Interviewer: How can a small protein grip a surface where exposed aromatic and methionine side chains lie beside polar, charged loops? That is the problem at this site on a MoaC/MOSC-domain-containing molybdenum cofactor biosynthesis protein from the Terrabacteria group.

The target sequence is: MPGQVAAVSRNEVYSFSKPNRDSITLLAGLGVEGDVHAGETIRHQFRMTYEPDLPNLRQVHLMHEELFDELALKGFKVSAGQLGENITTRGVDLLGLPTGALLHLGEQAMLEVTGLRNPCSKINDFRKGLLGEVFAMNPLSGEFIFKCGVMAVVRRGGTVRPDDSIRVEPPPLPHRPLERV

The starting minibinder, 67 residues long, is: MALLERRYPDDEFEERYYVFYDDDGTPLGLFVLRRRNGRVIDVERVEVLPDAESIEEAEEYIERLRQ

The two are predicted to dock like this:
Amino acid sequence: MPGQVAAVSRNEVYSFSKPNRDSITLLAGLGVEGDVHAGETIRHQFRMTYEPDLPNLRQVHLMHEELFDELALKGFKVSAGQLGENITTRGVDLLGLPTGALLHLGEQAMLEVTGLRNPCSKINDFRKGLLGEVFAMNPLSGEFIFKCGVMAVVRRGGTVRPDDSIRVEPPPLPHRPLERV
Amino acid sequence: MALLERRYPDDEFEERYYVFYDDDGTPLGLFVLRRRNGRVIDVERVEVLPDAESIEEAEEYIERLRQ
């Protein structure tokens, strides 16, 4: 069952939330055209002690709309783009995708899912108490739970609009679950 | 990310302390994972300390508990 794009968002200025747009254009290897984070190197400044040549695996941020329904039941009103995502999806189990899954968006655009979005302190600045709903430690397993969406790289560019279809193409076996990227 | 592990062999009990950071280096919280006989029995999140200074204080507190 194919999913759909629920919303697309970008911002030419630094802001946690991104306004929704009628369309966005994905640029292969770079991200979202006109978004302030296209080709971003901000994490480079805070990861100088890691690998300074680390490729940008965070070109596009995606979140599933069903998360916002879940948050609403807990008293948190969040709509598309407010947590910084570029693409809000409907009908795709984003967090359950294997690493390297390909997302075909509309007629041309294609993303490769690279990992989970790292949680951000600004989530609580946006809405007090919200961080704990999207980032927690599982009390049964002791493993961390990350619901801040997934990150992807643009493999094929194109324009993406609300209601565009999303087709998931899994990577070759064996599959690996997503980790933070 | 685990900062400190304390073991209590007589009770087969252990505690693991984690400070988690976002990409900007801002501490997101202190978590304590407690296990007995290899099974998770408790998970605690310290959210009283929402800023970097508060997390730093928690790290110092953890360091003092080591000895």

Designer: Its strands cover the target's hydrophobic patch around Phe135, Met137 and Phe144, while a loop meets the target's Asn118, Ser121 and nearby arginines. All structures and outcomes here are computed predictions, with nothing measured in an assay.

Interviewer: Would a binder with p.Leu28Tyr, p.Phe31Tyr and p.Val40Ala be preferred over the parent sequence?

Designer: No, the parent is predicted to bind better. Tyr28 adds hydrogen bonds to target Asn118 and Arg180, and Tyr31 to the Phe135 backbone. But binder Asp22 loses its bonds to target Ser121, and Ala40 gives up packing against Leu140 and Ser141. The losses may outweigh the gains.

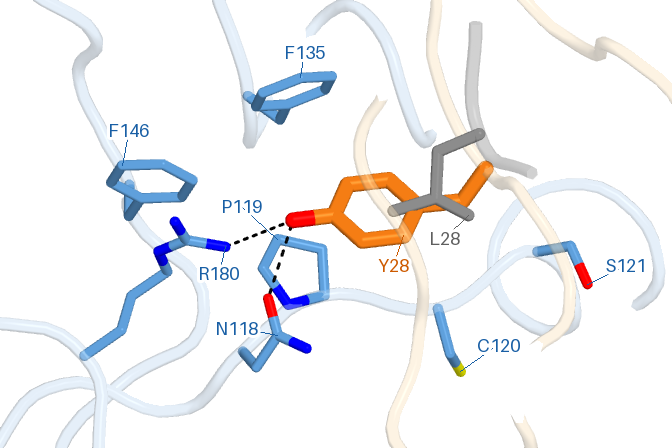
The p.Leu28Tyr replacement near target Asn118, Ser121 and Arg180, with the old side chain gray, the new one orange and target residues blue. Here and below, any dashes link polar atoms that lie close in one sampled model; the discussion ignores those that don't recur across predictions.

Interviewer: How does a mutant with p.Phe20Tyr, p.Asp22Asn, p.Asp24Met and p.Phe31Trp fare?

Designer: Far worse in the prediction, with no reliable bound structure. In the parent, Phe20 and Phe31 both rest on target Phe135 and Phe144. An added hydroxyl or larger ring may fit poorly there, though the loop replacements could also be responsible.

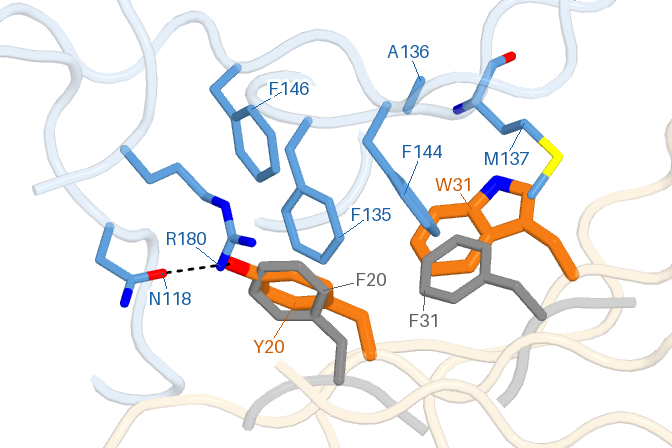
The p.Phe20Tyr and p.Phe31Trp replacements near target Phe135, Met137 and Phe144.

Interviewer: Hypothetically, would p.Tyr18Phe, p.Val40Ile and p.Arg45Gln make binding worse or better?

Designer: Much worse, as modelled, and the placement becomes uncertain. The parent's Arg45 hydrogen-bonds to the target's Phe135 backbone, which a shorter glutamine might not reach. Its effect can't be separated from the changes facing target Met137 and Leu140.

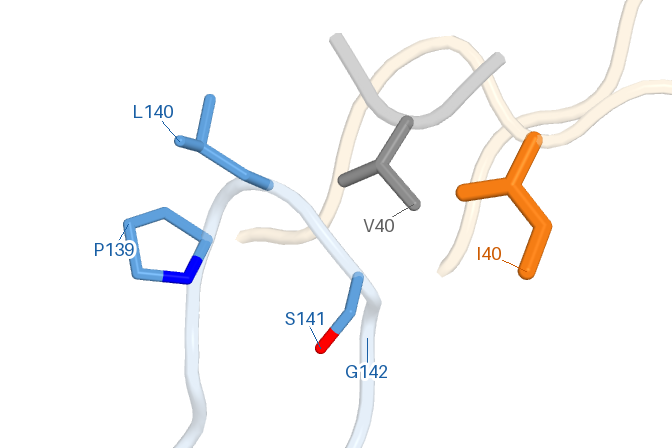
The p.Val40Ile replacement near target Pro139, Leu140 and Ser141.

Interviewer: What's the verdict on p.Asp22Leu?

Designer: Strongly unfavourable, with much weaker predicted binding and no dependable pose. The binder's loop residue Asp22 hydrogen-bonds to both the side chain and backbone of target Ser121. Leucine's side chain can do neither, so this lone replacement suggests a polar anchor.

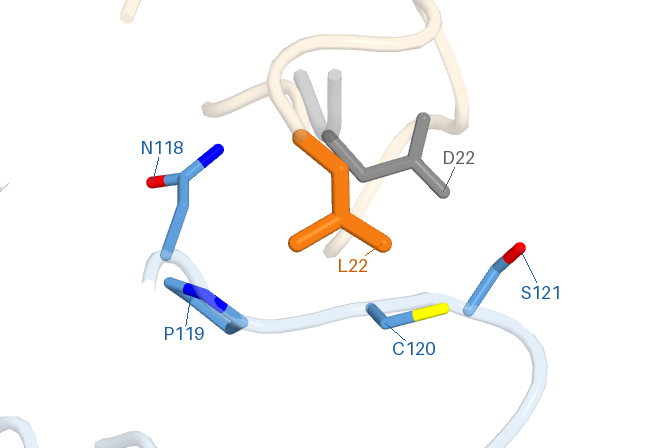
The p.Asp22Leu replacement, overlaid on the parent's pose, near target Cys120 and Ser121.

Interviewer: Do p.Met1Trp, p.Phe20Met, p.Thr26Tyr and p.Arg45Ile compromise recognition?

Designer: Yes, predicted recognition suffers badly, and no convincing complex forms. Met20 removes a ring from among the target's phenylalanines, Ile45 lacks arginine's hydrogen-bond donors, and Tyr26 puts bulk beside target Ser121. Any of these could matter.

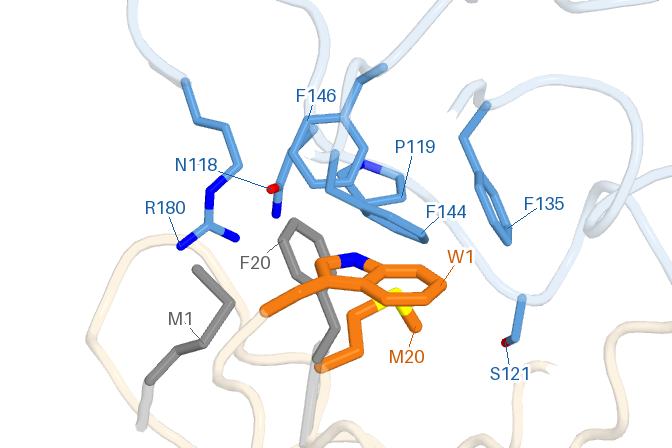
The p.Phe20Met and p.Met1Trp replacements near target Phe135, Phe144, Phe146 and Arg180.

Interviewer: Would p.Ala2Pro, p.Asp11Gly, p.Glu12Arg and p.Val43Ala be preferred over the parent sequence?

Designer: No, the parent is expected to bind better. Ala43 touches target Met137 and Pro139 as valine does, and the other positions make no stable contact. The contacts don't explain this result.

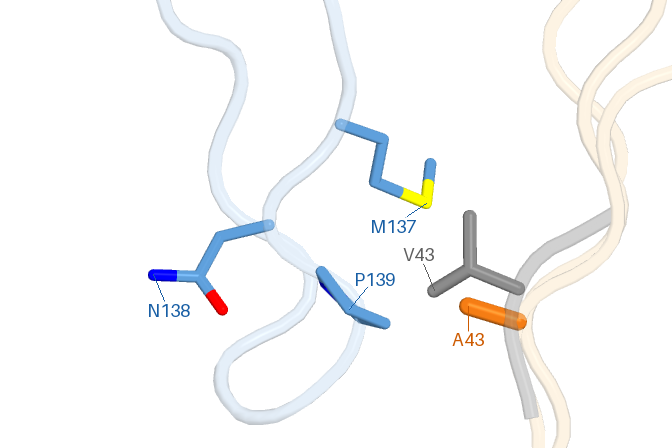
The p.Val43Ala replacement near target Met137 and Pro139.

Interviewer: How does p.Asp23Glu fare?

Designer: About equally in the prediction, so the parent stays. The longer acid keeps the salt bridge to target Arg58 and the hydrogen bond to Asn118, but loses the bridge to Arg47. That bridge appears dispensable.

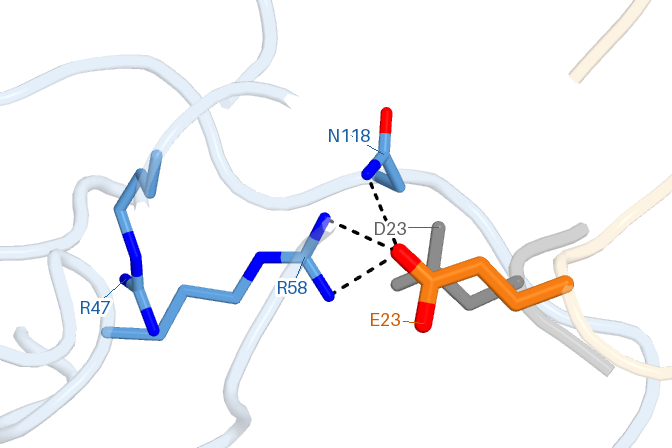
The p.Asp23Glu replacement near target Arg47, Arg58 and Asn118.

Interviewer: Would p.Tyr18Lys, p.Asp22Ser, p.Asp23Gln and p.Leu28Trp make things worse or better?

Designer: Far worse for modelled binding, with no trustworthy pose. The binder loses acids that engage target Ser121 and Arg58, puts a charge by Met137 and Phe144, and may crowd Leu131 and Phe135 with tryptophan.

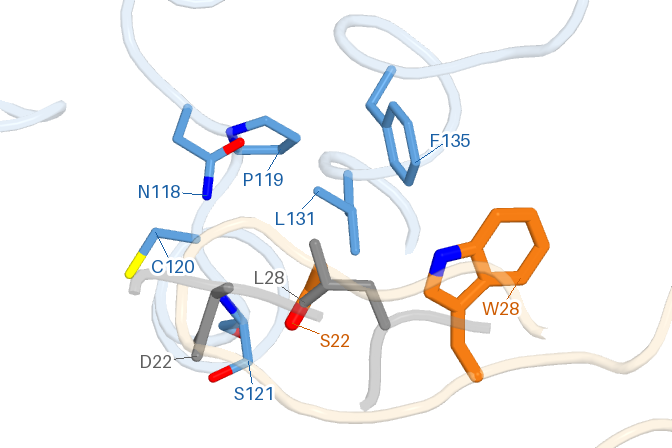
The p.Leu28Trp and p.Asp22Ser replacements, overlaid on the parent's pose, near target Ser121, Leu131 and Phe135.

Interviewer: What's the verdict on p.Tyr18Phe, p.Leu28Ile, p.Asp42Glu and p.Val43Ala?

Designer: Favourable: predicted binding improves, and this mutant becomes the parent sequence. Phe18, Ile28 and Ala43 keep their target partners, and Glu42 has none. Dropping a hydroxyl beside target Met137 and Phe144 may suit that greasy surface, but Phe18 and Ala43 each appear in a weaker mutant too, so credit stays with the combination.

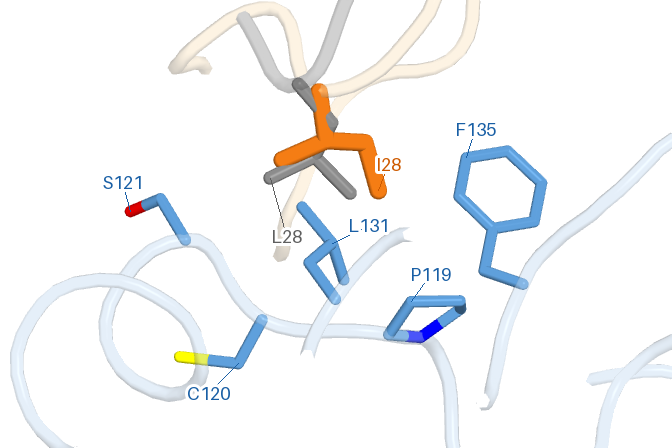
The p.Leu28Ile replacement near target Pro119, Ser121, Leu131 and Phe135.

Interviewer: Do p.Tyr21Arg, p.Asp22Ser, p.Ala43Leu and p.Arg45Glu compromise recognition?

Designer: Yes, severely in the model, which finds no secure placement. Ser22 may not reproduce aspartate's bonds to target Ser121, and Glu45 cannot donate a hydrogen bond to the Phe135 backbone as arginine can.

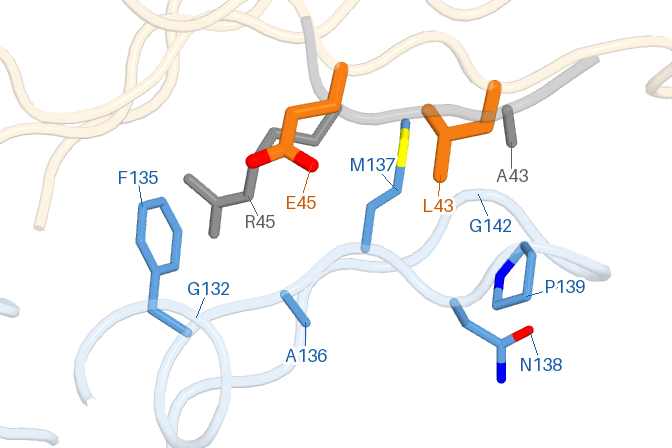
The p.Ala43Leu and p.Arg45Glu replacements, overlaid on the parent's pose, near target Phe135, Met137 and Pro139.

Interviewer: Would p.Ile28Lys, p.Phe31Asn and p.Arg35Tyr be preferred over the parent sequence?

Designer: No, the parent is predicted to bind far better, and the mutant's pose is unresolved. Ile28 and Phe31 both cover target Phe135 in the parent, so polar replacements probably spoil that hydrophobic packing. Binder Arg35 has no lasting contact to lose.

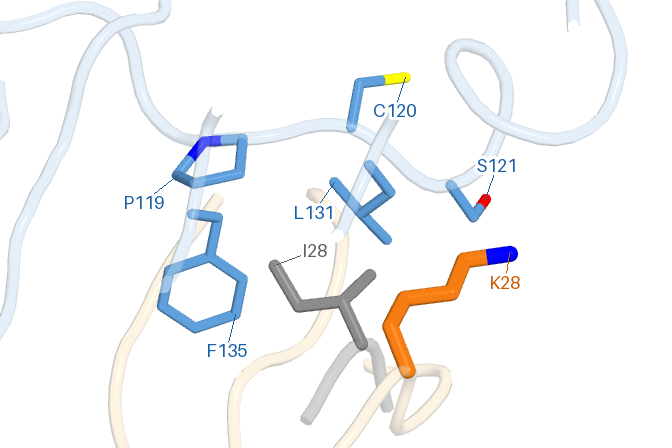
The p.Ile28Lys replacement, overlaid on the parent's pose, near target Leu131 and Phe135.

Interviewer: How does a mutant with p.Phe20Tyr, p.Ile28Pro, p.Val40Leu and p.Ala43Lys fare?

Designer: Much worse, by prediction, without a credible bound arrangement. Proline may distort the binder's strand, Lys43 brings charge to target Met137 and Pro139, and Tyr20 again adds a hydroxyl among the target's aromatic rings.

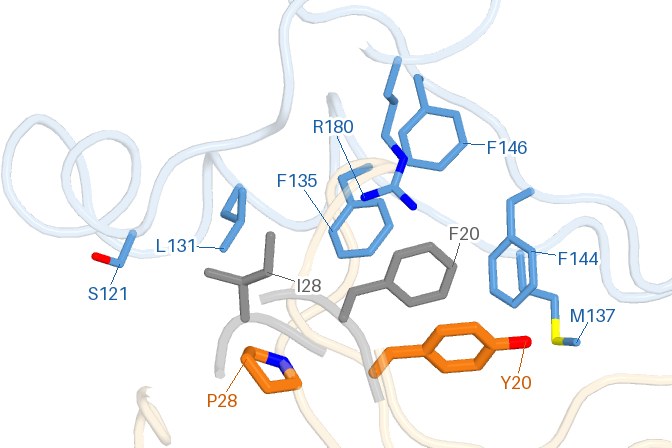
The p.Ile28Pro and p.Phe20Tyr replacements, overlaid on the parent's pose, near target Leu131, Phe135 and Phe144.

Interviewer: Hypothetically, would p.Tyr21Trp, p.Ile28Val and p.Glu44Arg make binding worse or better?

Designer: Better, as computed, and this becomes the parent sequence. Trp21 keeps a backbone hydrogen bond to target Asn118 and adds packing against Met48. Val28 trades target Pro119 for Cys120 while holding Ser121, Leu131 and Phe135. Position 44 only grazes target Met137 either way. The added packing may help, but it isn't isolated.

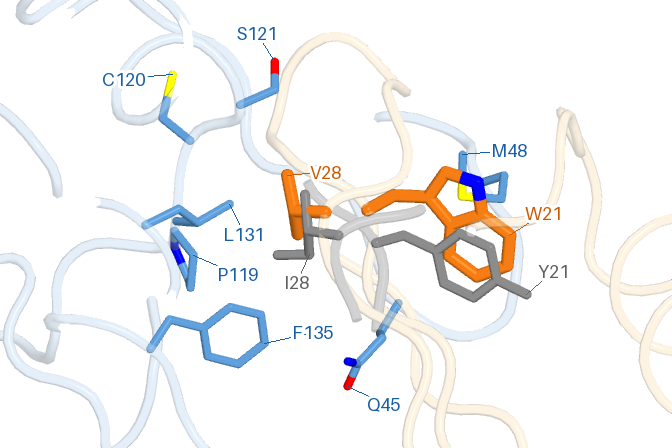
The p.Ile28Val and p.Tyr21Trp replacements near target Met48, Cys120, Leu131 and Phe135.

Interviewer: What's the verdict on p.Phe18Tyr, p.Asp22Tyr and p.Arg44Lys?

Designer: Very unfavourable for predicted binding, with no well-defined pose. Tyr18 already works in the starting design and position 44 hardly meets the target, so the likeliest cause is a bulky ring displacing the aspartate that holds target Ser121.

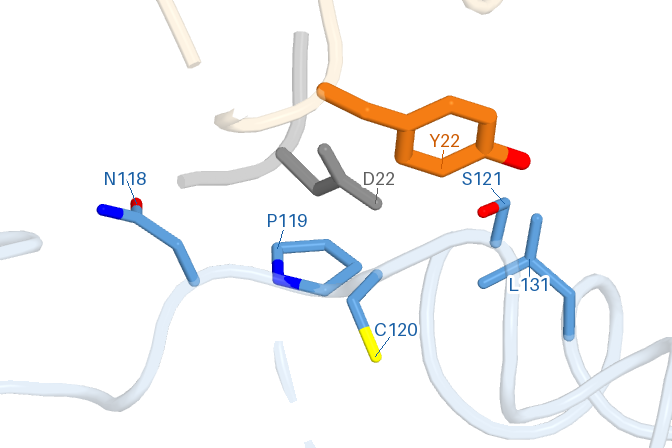
The p.Asp22Tyr replacement near target Cys120 and Ser121.

Interviewer: Do p.Ala2Ser, p.Phe20Leu and p.Leu33Pro compromise recognition?

Designer: Yes, predicted recognition falls sharply and the placement is unreliable. Leucine may not fill the space Phe20 occupies against target Phe135, Phe144, Phe146 and Arg180. Binder Leu33 only brushes the target, but proline there could disrupt its strand.

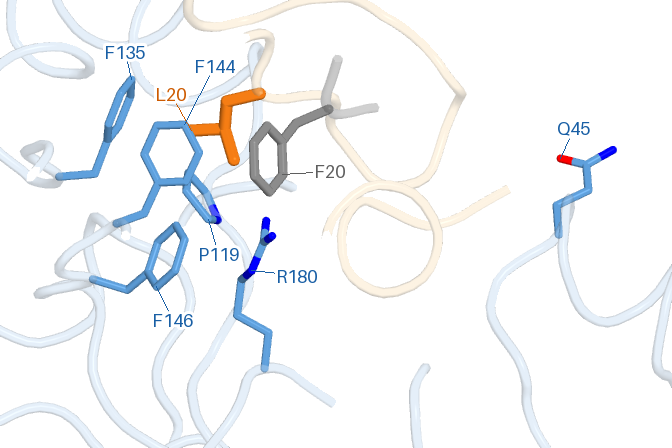
The p.Phe20Leu replacement near target Phe135, Phe144, Phe146 and Arg180.

Interviewer: Would p.Phe13Leu be preferred over the parent sequence?

Designer: Yes, it is predicted to bind better and is carried forward. Neither residue makes steady target contact from this loop, and binder Trp21 even loses its backbone bond to target Asn118. The contacts leave the gain unexplained.

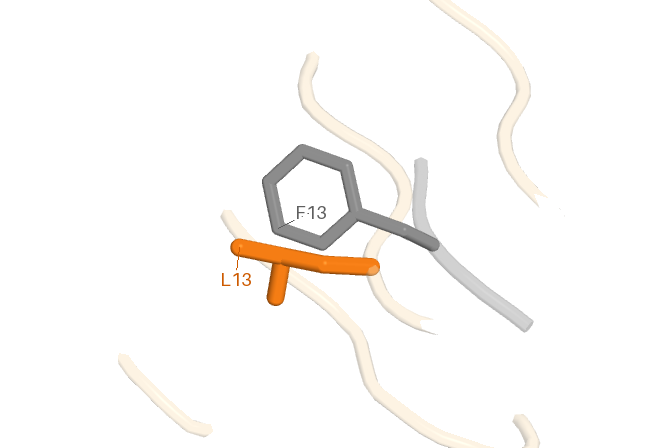
The p.Phe13Leu replacement, with no target residue close enough to draw.

Interviewer: How does a mutant with p.Ala2Leu, p.Val28Ile, p.Val32Ile and p.Ala43Val fare?

Designer: Worse in the prediction, so the parent stays. Ile28 regains target Pro119, and binder Leu33 and Val40 gain packing. However, position 2 loses target Phe46, binder Met1 loses Arg180, and binder Asp24 loses a salt bridge to Lys122. Those losses may outweigh the extra packing.

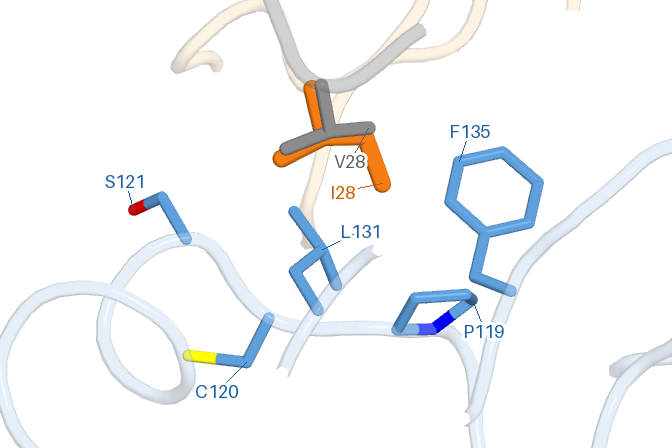
The p.Val28Ile replacement near target Pro119, Ser121, Leu131 and Phe135.

Interviewer: Which design comes out best overall?

Designer: The one carrying p.Phe13Leu, p.Tyr18Phe, p.Tyr21Trp, p.Leu28Val, p.Asp42Glu, p.Val43Ala and p.Glu44Arg. It is predicted to bind far better than the start, with a confidently modelled interface.

Its sequence is: MALLERRYPDDELEERYFVFWDDDGTPVGLFVLRRRNGRVIEARRVEVLPDAESIEEAEEYIERLRQ

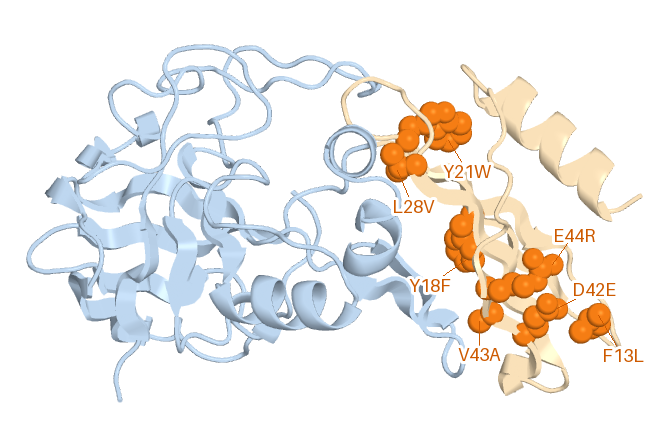
The final complex, with the target pale blue, the binder pale orange and side chains that differ from the start as orange spheres.

Interviewer: So what does this target want from a binder?

Designer: The predictions favor hydrophobic cover bordered by polar anchors. Binder Phe18, Phe20 and Phe31 cover the patch formed by target Phe135, Met137, Phe144 and Phe146. A compact aliphatic residue at 28 meets target Leu131, a small one at 43 meets Pro139, and Trp21 ends up against Phe46.

At the border, the predictions favor Asp22 for target Ser121, an acid at 23 for Arg58 and Asn118, and Arg45 for the Phe135 backbone. Binder Asp24 also pairs with target Lys122.

They disfavor replacing Asp22, the clearest lesson because a lone replacement supports it. With less certainty, since those changes come in groups, they disfavor replacing Phe20, Phe31 or Arg45, putting rings at 28, adding charge over the hydrophobic patch, and placing proline in the strands.